# Designing a minibinder against integration host factor subunit alpha

The target is integration host factor subunit alpha from Alphaproteobacteria.

Target sequence: MTKSETMPASGEFGLSAAEHSADAPTEAASRTVTRVDLSEAVYRCVGLSRRESAILVQAVLDELASALTGGDTVKLSSFGRFIVRDKPERVGRNPKTGIAVPITQRRVMSFKPSSVLKARINGQAAADEDA

Starting binder sequence: GEIKEFKKFLKKFFKKYGLTKKQKNLLRAYLRLMEIAEKNPEEAKIFLRVAEILGKIIVKRFPKGSKPAREIKRAMRKLENYIRRLIRRQ

The predicted pose of the binder on its target:
Amino acid sequence: MTKSETMPASGEFGLSAAEHSADAPTEAASRTVTRVDLSEAVYRCVGLSRRESAILVQAVLDELASALTGGDTVKLSSFGRFIVRDKPERVGRNPKTGIAVPITQRRVMSFKPSSVLKARINGQAAADEDA
Amino acid sequence: GEIKEFKKFLKKFFKKYGLTKKQKNLLRAYLRLMEIAEKNPEEAKIFLRVAEILGKIIVKRFPKGSKPAREIKRAMRKLENYIRRLIRRQ
């Protein structure tokens, strides 16, 4: 039987090999959108320099952070809401010792997408957005 | 209203000064941000802040202290103050 000195050029219509990865789901193509990607989009759409675009994107993020650290809700129509909550002090237990320890009060943040955004994520038309 | 007056100002401004396509596009983007802010006053704070920053960038594209720089700066200030008043009514 053969040895592989003849490699299957893709061979062999590598019958199998071809179908495997060629069909790799598009989900494998998902990527992380970064601040740089947002800046590039501004650059392409608005006509700012790349540096100016980055400054503007950073300013948006800074304004969001400022509002949230101040405890405010940030609402963006057709996108969603960022909500900050205070978690009260409570008692937990050290998992190693079983001894009660205090868990200090803290703030947590969550994001709630709008119905429009949820529909878009699922590939549906955003028919009637109530603003 | 104030948005319509700014649009009229921009029309005359574009004719009066030979602006590049990039300058015109930046001013159109500024206007769009202010329109969004006016339409959505309860969430307009971010759009106004972005528009203010964009406005400063736009002004820098004109010679410092020039007549067009002063005119556009003045028009922007009026519109921004109007939007701030709308936000405060929330």
């Amino acid at each position: 039987m053969t040895k592989s000195e003849t490699m299957p050029a893709s061979g062999e219509f590598g019958l199998s090999a071809a179908e495997h990865s060629a069909d790799a789901p598009t989900e494998a193509a998902s990527r992380t959108v970064t601040r740089v990607d947002l800046s590039e989009a501004v650059y392409r759409c608005v006509g700012l320099s790349r540096r100016e675009s980055a400054i503007l994107v950073q300013a948006v993020l800074d304004e969001l952070a400022s509002a949230l650290t101040g405890g405010d809700t940030v609402k963006l129509s057709s996108f969603g809401r960022f909500i900050v909550r205070d978690k009260p002090e409570r008692v937990g237990r050290n998992p190693k010792t079983g001894i009660a320890v205090p868990i200090t009060q803290r703030r947590v943040m969550s994001f709630k997408p709008s119905s429009v955004l949820k529909a878009r994520i699922n590939g549906q038309a955003a028919a009637d957005e109530d603003a | 209203g104030e948005i319509k007056e700014f649009k009229k100002f921009l029309k005359k401004f574009f004719k009066k000064y030979g602006l590049t396509k990039k300058q015109k596009n930046l001013l159109r983007a500024y206007l769009r941000l202010m329109e969004i802010a006016e339409k959505n006053p309860e969430e307009a704070k971010i759009f106004l802040r972005v528009a203010e920053i964009l406005g400063k960038i736009i002004v820098k594209r004109f010679p410092k202290g020039s007549k067009p720089a002063r005119e556009i700066k003045r028009a922007m200030r009026k519109l921004e103050n109007y939007i701030r008043r709308l936000i405060r009514r929330q």

All structures and outcomes here are computed predictions about the interface, not measurements.

## Binder helix 3 and the target surface around it

Step 1 makes the binder substitutions N25R, E43I, I53L and I57R. In the starting design, N25 grazes target V46, I53 meets target L56, and I57 meets target E52. E43 lies along target K75, L76 and S77, hydrogen bonding to S77 and its backbone.

The variant ranks worse, so the start remains the incumbent, the best design so far. No reliable bound structure emerges. Isoleucine cannot make glutamate's side-chain hydrogen bonds, which may contribute, but no substitution is isolated.

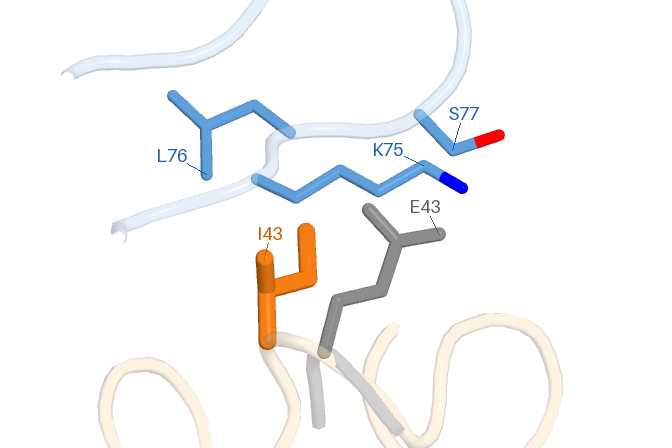
Binder E43I beside target K75, L76 and S77, with the old side chain gray, the new one orange and target residues blue. These views use one predicted model apiece and draw its polar contacts as dashes; only those that persist from model to model count as bonds in the text.

Step 2 combines L26V, N40S, I46R and R49Y. Binder L26 touches target L48, N40 brushes target S77, I46 rests on target E63 and L64, and R49 also meets E63.

This too ranks worse and cannot be placed with confidence. One possible cost is putting a long, charged arginine where isoleucine offered nonpolar packing.

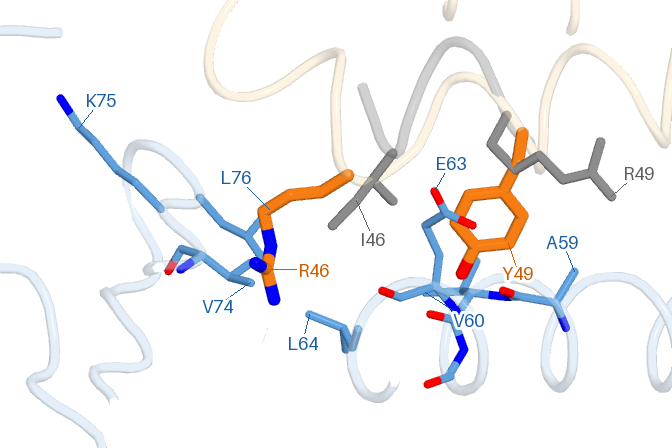
Binder I46R and R49Y, laid onto the earlier pose, near target V60, E63 and L64.

Step 3 makes V50P alone, replacing a helix 3 valine that sits against target V60.

The design ranks far better and becomes the incumbent. P50 reaches target A59 and E63 as well as V60. Elsewhere, binder L26 gains target V46 and binder I46 gains target V74, while the salt bridge from binder E42 to target K75 disappears. Proline usually disrupts helices because it lacks a backbone NH. Here its compact ring, or a small bend it induces, may seat the binder more snugly.

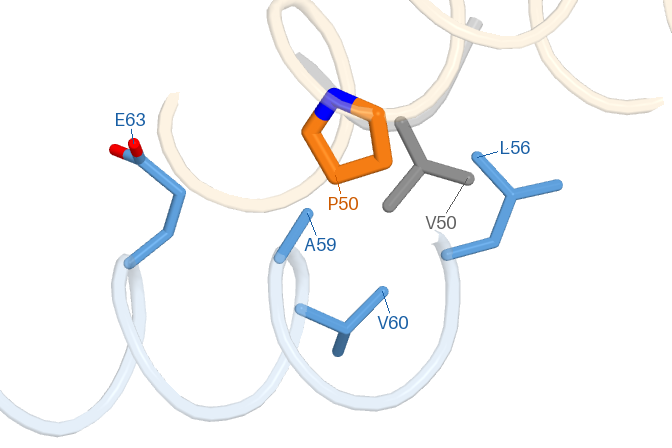
Binder V50P with target L56, A59, V60 and E63.

Step 4 tries P50A, removing the ring that touches target A59, V60 and E63.

Predicted binding is far weaker, and proline stays. Alanine only skims target L56 and V60. The E42 salt bridge returns and nearby packing shifts, with binder I46 trading target V74 for V60 and binder L54 losing target L56. Smallness alone therefore seems insufficient, and proline's shape probably matters.

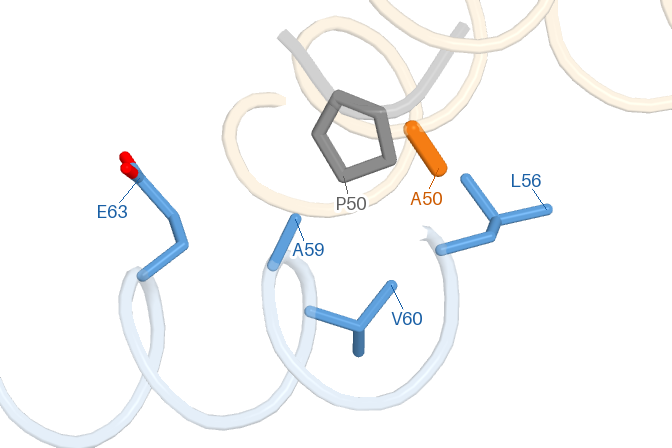
Binder P50A with target L56, A59, V60 and E63.

Step 5 is I53L, at a residue resting against target L56.

The ranking is essentially unchanged, and the incumbent keeps isoleucine. Leucine touches the same partner, suggesting that either branching pattern supplies the hydrophobic surface needed.

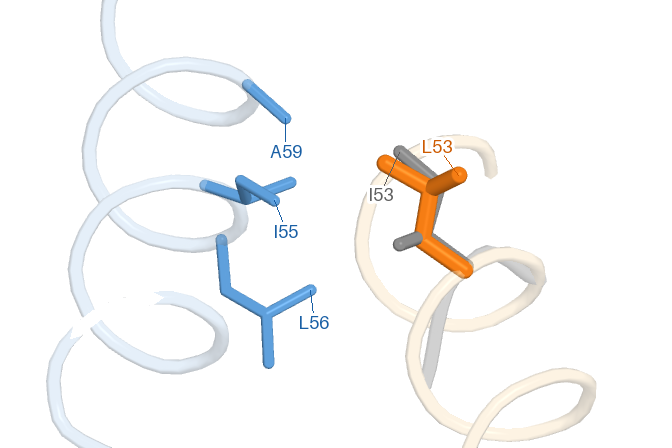
Binder I53L near target I55, L56 and A59.

Step 6 introduces K45E, R49M, I53L and L54K. Binder K45 grazes target E63, with which R49 now forms a salt bridge. I53 contacts target L56, and L54 lies against target L48 and L56.

The result ranks far worse, with no dependable pose. Since I53L is neutral alone, suspicion falls on the others. They put a charge against target leucines and replace positive charge with negative near a target glutamate.

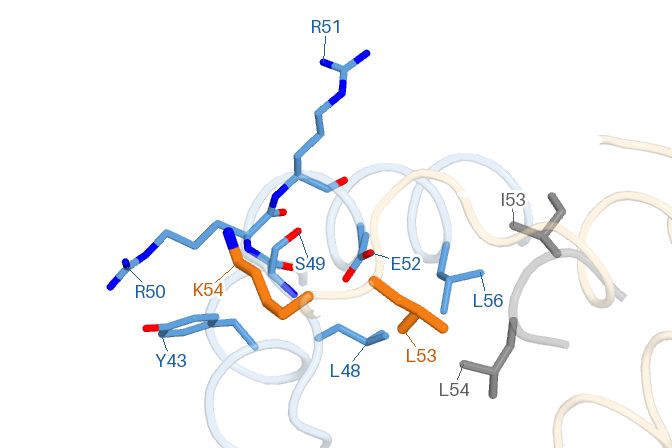
Binder I53L and L54K, laid onto the earlier pose, near target L48, E52 and L56.

Step 7 tests K21D, I46T, I57Y and R61L. K21 has no lasting partner, while I46 touches target E63 and V74. I57 leans on target E52, and R61 forms a salt bridge with it.

This variant is predicted to bind far more weakly and is set aside. Its placement is uncertain, so contacts cannot explain the loss.

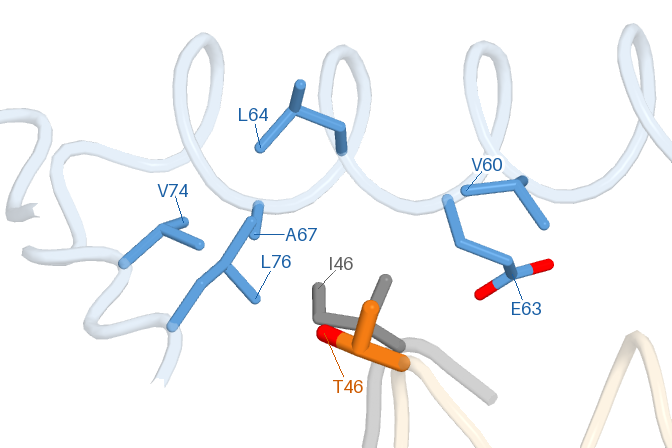
Binder I46T, laid onto the earlier pose, near target E63, L64 and V74.

## The target's G47 loop and adjoining helices

Step 8 makes L26Q in binder helix 2, where leucine contacts target V46 and L48.

It ranks better and is carried forward. Glutamine keeps both contacts and adds a hydrogen bond to the backbone of target G47, while binder A29 comes against target V46. A closer fit to the loop is the likely gain. Loops often leave backbone groups free, and glutamine can reach them with its amide while its stem packs.

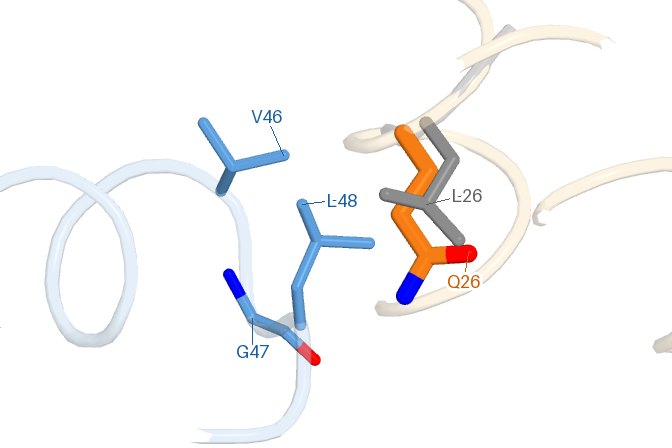
Binder L26Q with target V46, G47 and L48.

Step 9 brings K22M, K45E, R49Q and I57K. Binder K22 rests on target G47, K45 now makes a salt bridge to target D72, R49 meets target E63, and I57 meets target E52.

The design ranks far worse and yields no trustworthy complex. Reversing the charge opposite D72 could create repulsion, though the other substitutions may share the blame.

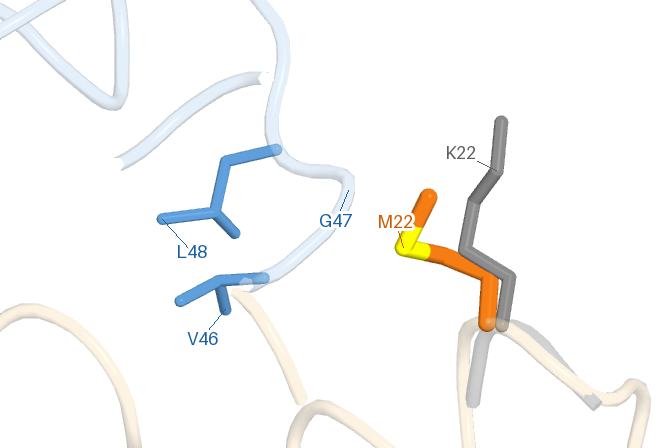
Binder K22M, laid onto the earlier pose, beside target V46, G47 and L48.

Step 10 combines N25K, I57M, R61Y and E80L. N25 now hydrogen bonds to the backbones of target C45 and V46. I57 and R61 engage target E52, through packing and a salt bridge respectively, and E80 has no persistent contact.

Predicted binding is tighter, and all four enter the incumbent. K25 hydrogen bonds to the backbone of target R44 and lies against C45 and V46. M57 spreads across target L48, E52, I55 and L56. Y61 rests on target E52, hydrogen bonding to it and to the backbone of target S49, while L80 still lacks a steady partner. Flexible methionine plausibly fills the hydrophobic patch better, and tyrosine offers both a ring and a hydroxyl, but the credit belongs to the group.

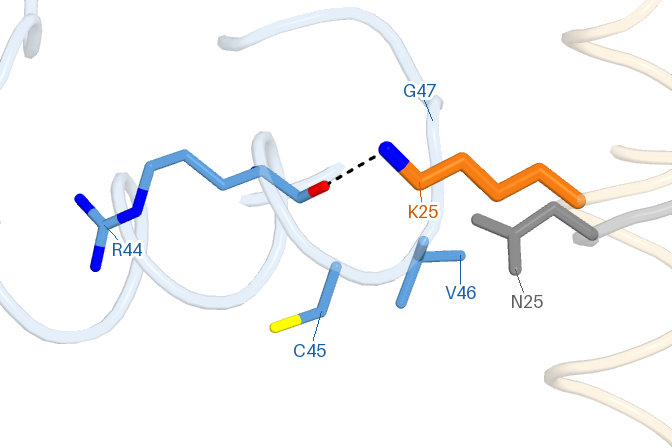
Binder N25K with target R44, C45, V46 and G47.

Step 11 tries A29L, enlarging the alanine that faces target V46.

It ranks worse, so alanine stays. Leucine still touches only V46. Although binder I46 regains target V74, binder K25 loses its hold on target R44 and C45. The extra bulk may nudge helix 2 away from the target.

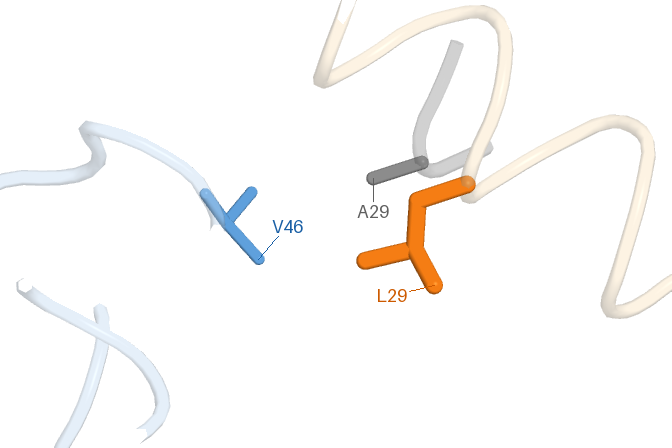
Binder A29L opposite target V46.

## The S77 edge and the helix around target E63

Step 12 makes K25E, N40H, E43Q and L54N. K25 engages target R44 through V46, and N40 brushes target S77. E43 lies along target K75 through S77 and hydrogen bonds to the serine, while L54 covers target L48 and L56.

The ranking is far worse, and no convincing pose is found. A polar asparagine against those leucines is one plausible cause, echoing the lysine in step 6.

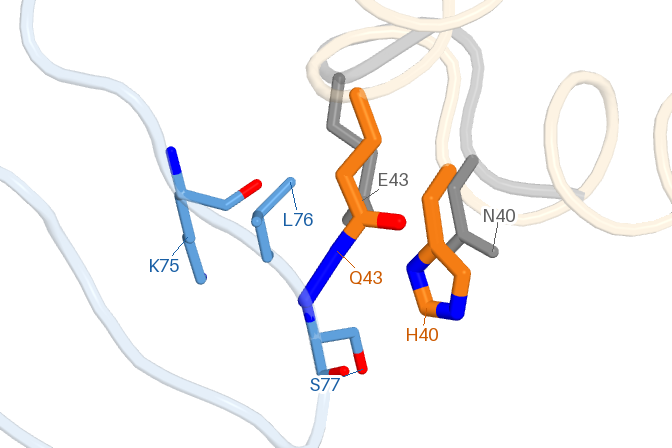
Binder E43Q and N40H near target K75, L76 and S77.

Step 13 tests K22L, F47Y, R49Y and P50T. K22 touches target G47, F47 touches target L76, R49 meets target E63, and P50 sits on target A59, V60 and E63.

Binding is predicted to be far weaker. L22 keeps its contact, Y47 adds a hydrogen bond to the backbone of target S77, and Y49 adds target A59. However, T50 retains only V60, and binder Q26, E43 and L54 each lose some packing. Given step 4, removing proline is the leading suspect. A new hydrogen bond does not guarantee a better design.

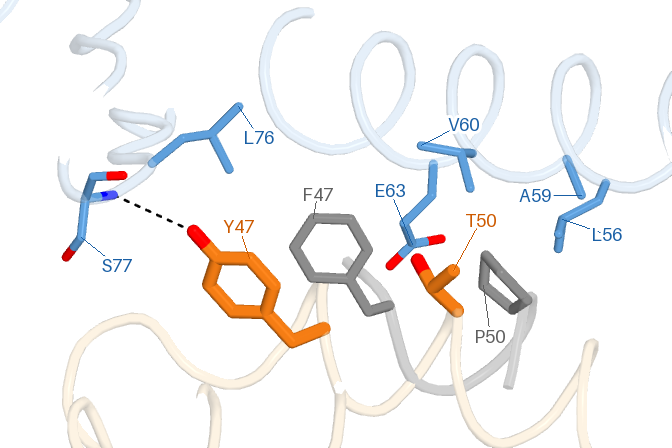
Binder P50T and F47Y with target A59, V60, E63, L76 and S77.

Step 14 is R49K, at the arginine lying against target E63.

The two designs rank about level, and arginine is retained. Lysine makes the same contact, so either long, positive side chain appears to serve.

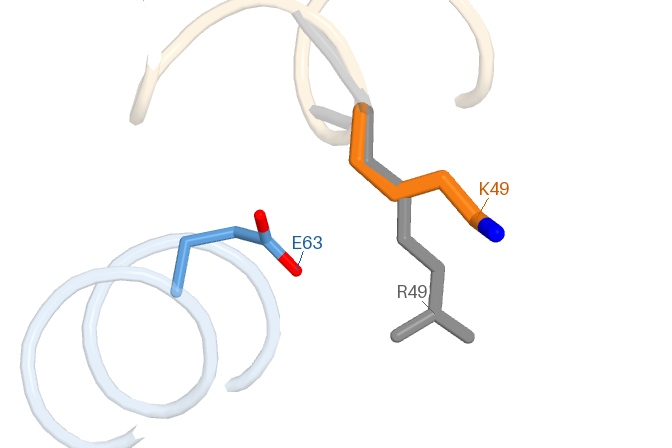
Binder R49K beside target E63.

## Binder helix 2 and the ends of helix 3

Step 15 makes K25L. The lysine hydrogen bonds to the backbone of target R44 and touches target C45 and V46.

Predicted binding hardly changes, and K25 stays. Leucine merely brushes target C45, V46 and G47, so the lysine's contacts seem dispensable. This hints that step 10 owes more to its other substitutions.

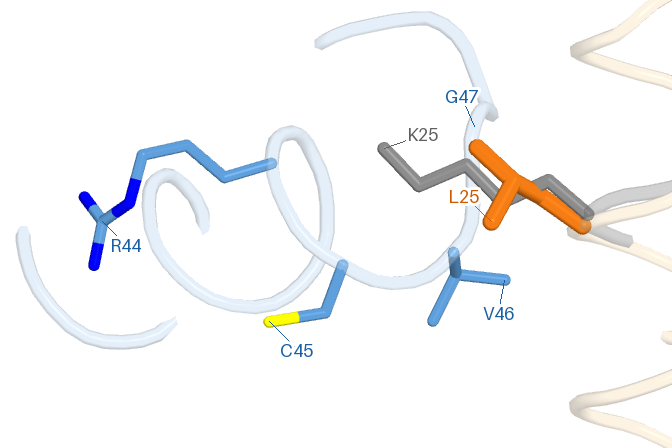
Binder K25L with target R44, C45, V46 and G47.

Step 16 combines Q26L, E43D, M57Y and Y61G. Q26 hydrogen bonds to the target backbone at V46 and G47 and touches L48, while E43 holds target K75 through S77. M57 spans target L48, E52, I55 and L56, and Y61 bonds to target S49 and E52.

The variant ranks worse and is dropped. L26 packs along the loop without hydrogen bonds, and D43 keeps the bonds to S77 but loses K75. Y57 reaches only L48 and E52, and G61 has no steady contact. Thinner coverage around target E52 may explain part of the decline, as may undoing step 8.

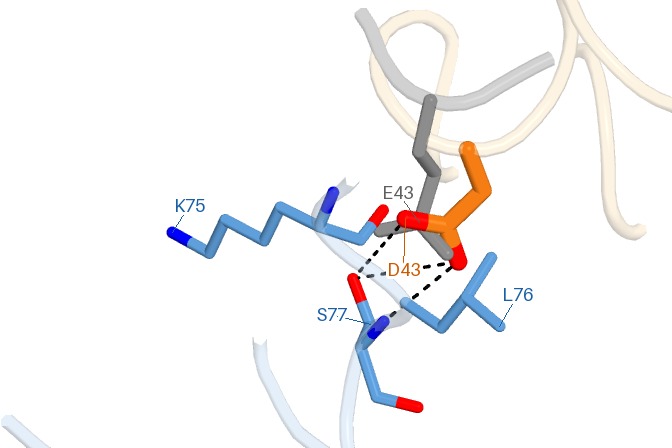
Binder E43D with target K75, L76 and S77.

Step 17 introduces K25Y, Q26W, R49A and I53L. K25 and Q26 together follow target R44 through L48, R49 meets target E63, and I53 meets target L56.

It ranks far worse, leaving the binding mode unresolved. Adjacent large aromatics might crowd the loop, and alanine probably gives up the E63 contact.

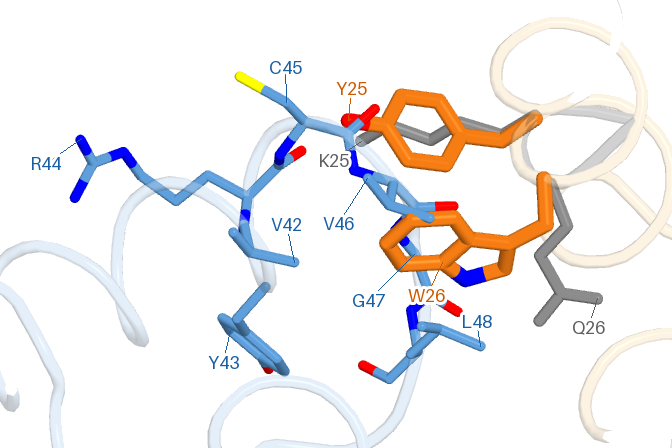
Binder Q26W and K25Y, laid onto the earlier pose, near target R44 through L48.

Step 18 tries Q26F. Glutamine touches target L48 and hydrogen bonds to the backbone of target G47, while its own backbone bonds to that of target V46.

The ranking is about the same, so glutamine remains. Phenylalanine lies across V46, G47 and L48 without those bonds. Binder F47 gains target V60, while binder K25 and A29 lose contacts. Broader packing apparently can stand in for hydrogen bonding here.

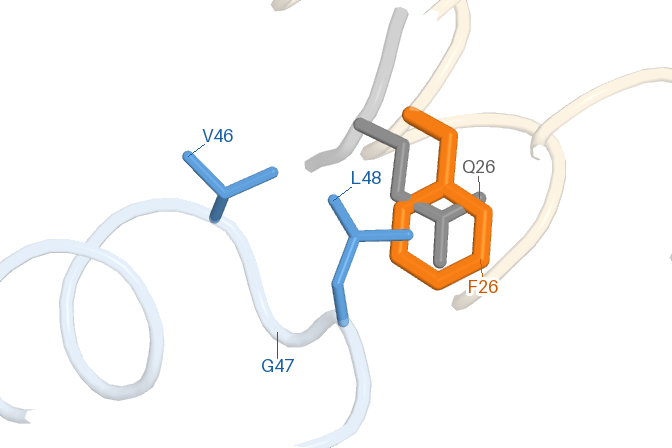
Binder Q26F with target V46, G47 and L48.

## The whole interface

The best design is the incumbent from step 10, carrying N25K, L26Q, V50P, I57M, R61Y and E80L. It ranks far better than the start, and its interface is predicted with confidence.

Final binder sequence: GEIKEFKKFLKKFFKKYGLTKKQKKQLRAYLRLMEIAEKNPEEAKIFLRPAEILGKMIVKYFPKGSKPAREIKRAMRKLLNYIRRLIRRQ

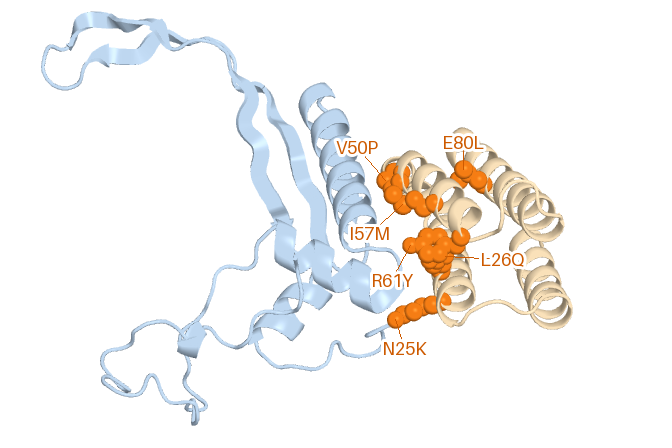
The final complex, with the target pale blue, the binder pale orange and side chains that differ from the start as orange spheres.

The predictions favor proline at binder position 50, against target A59, V60 and E63. This is the clearest preference, since valine and alanine each rank far below it. They also appear to favor hydrophobic cover for target L48 and L56, supplied by isoleucine or leucine at 53, leucine at 54 and methionine at 57. Binder Y61 hydrogen bonds to target S49 and E52, and binder E43 to target S77, with binder I46 and F47 packing nearby. Apart from 50 and 53, these positions are tested only in groups, so their preferences are less certain.

Along the target loop, the predictions favor glutamine or phenylalanine at binder position 26 and a small residue at 29, while 25 accepts lysine or leucine. Arginine or lysine suits binder position 49, opposite target E63. They argue against replacing P50 or adding bulk at 29 and, more tentatively, against polar side chains at binder positions 46 and 54 or a negative charge at 45.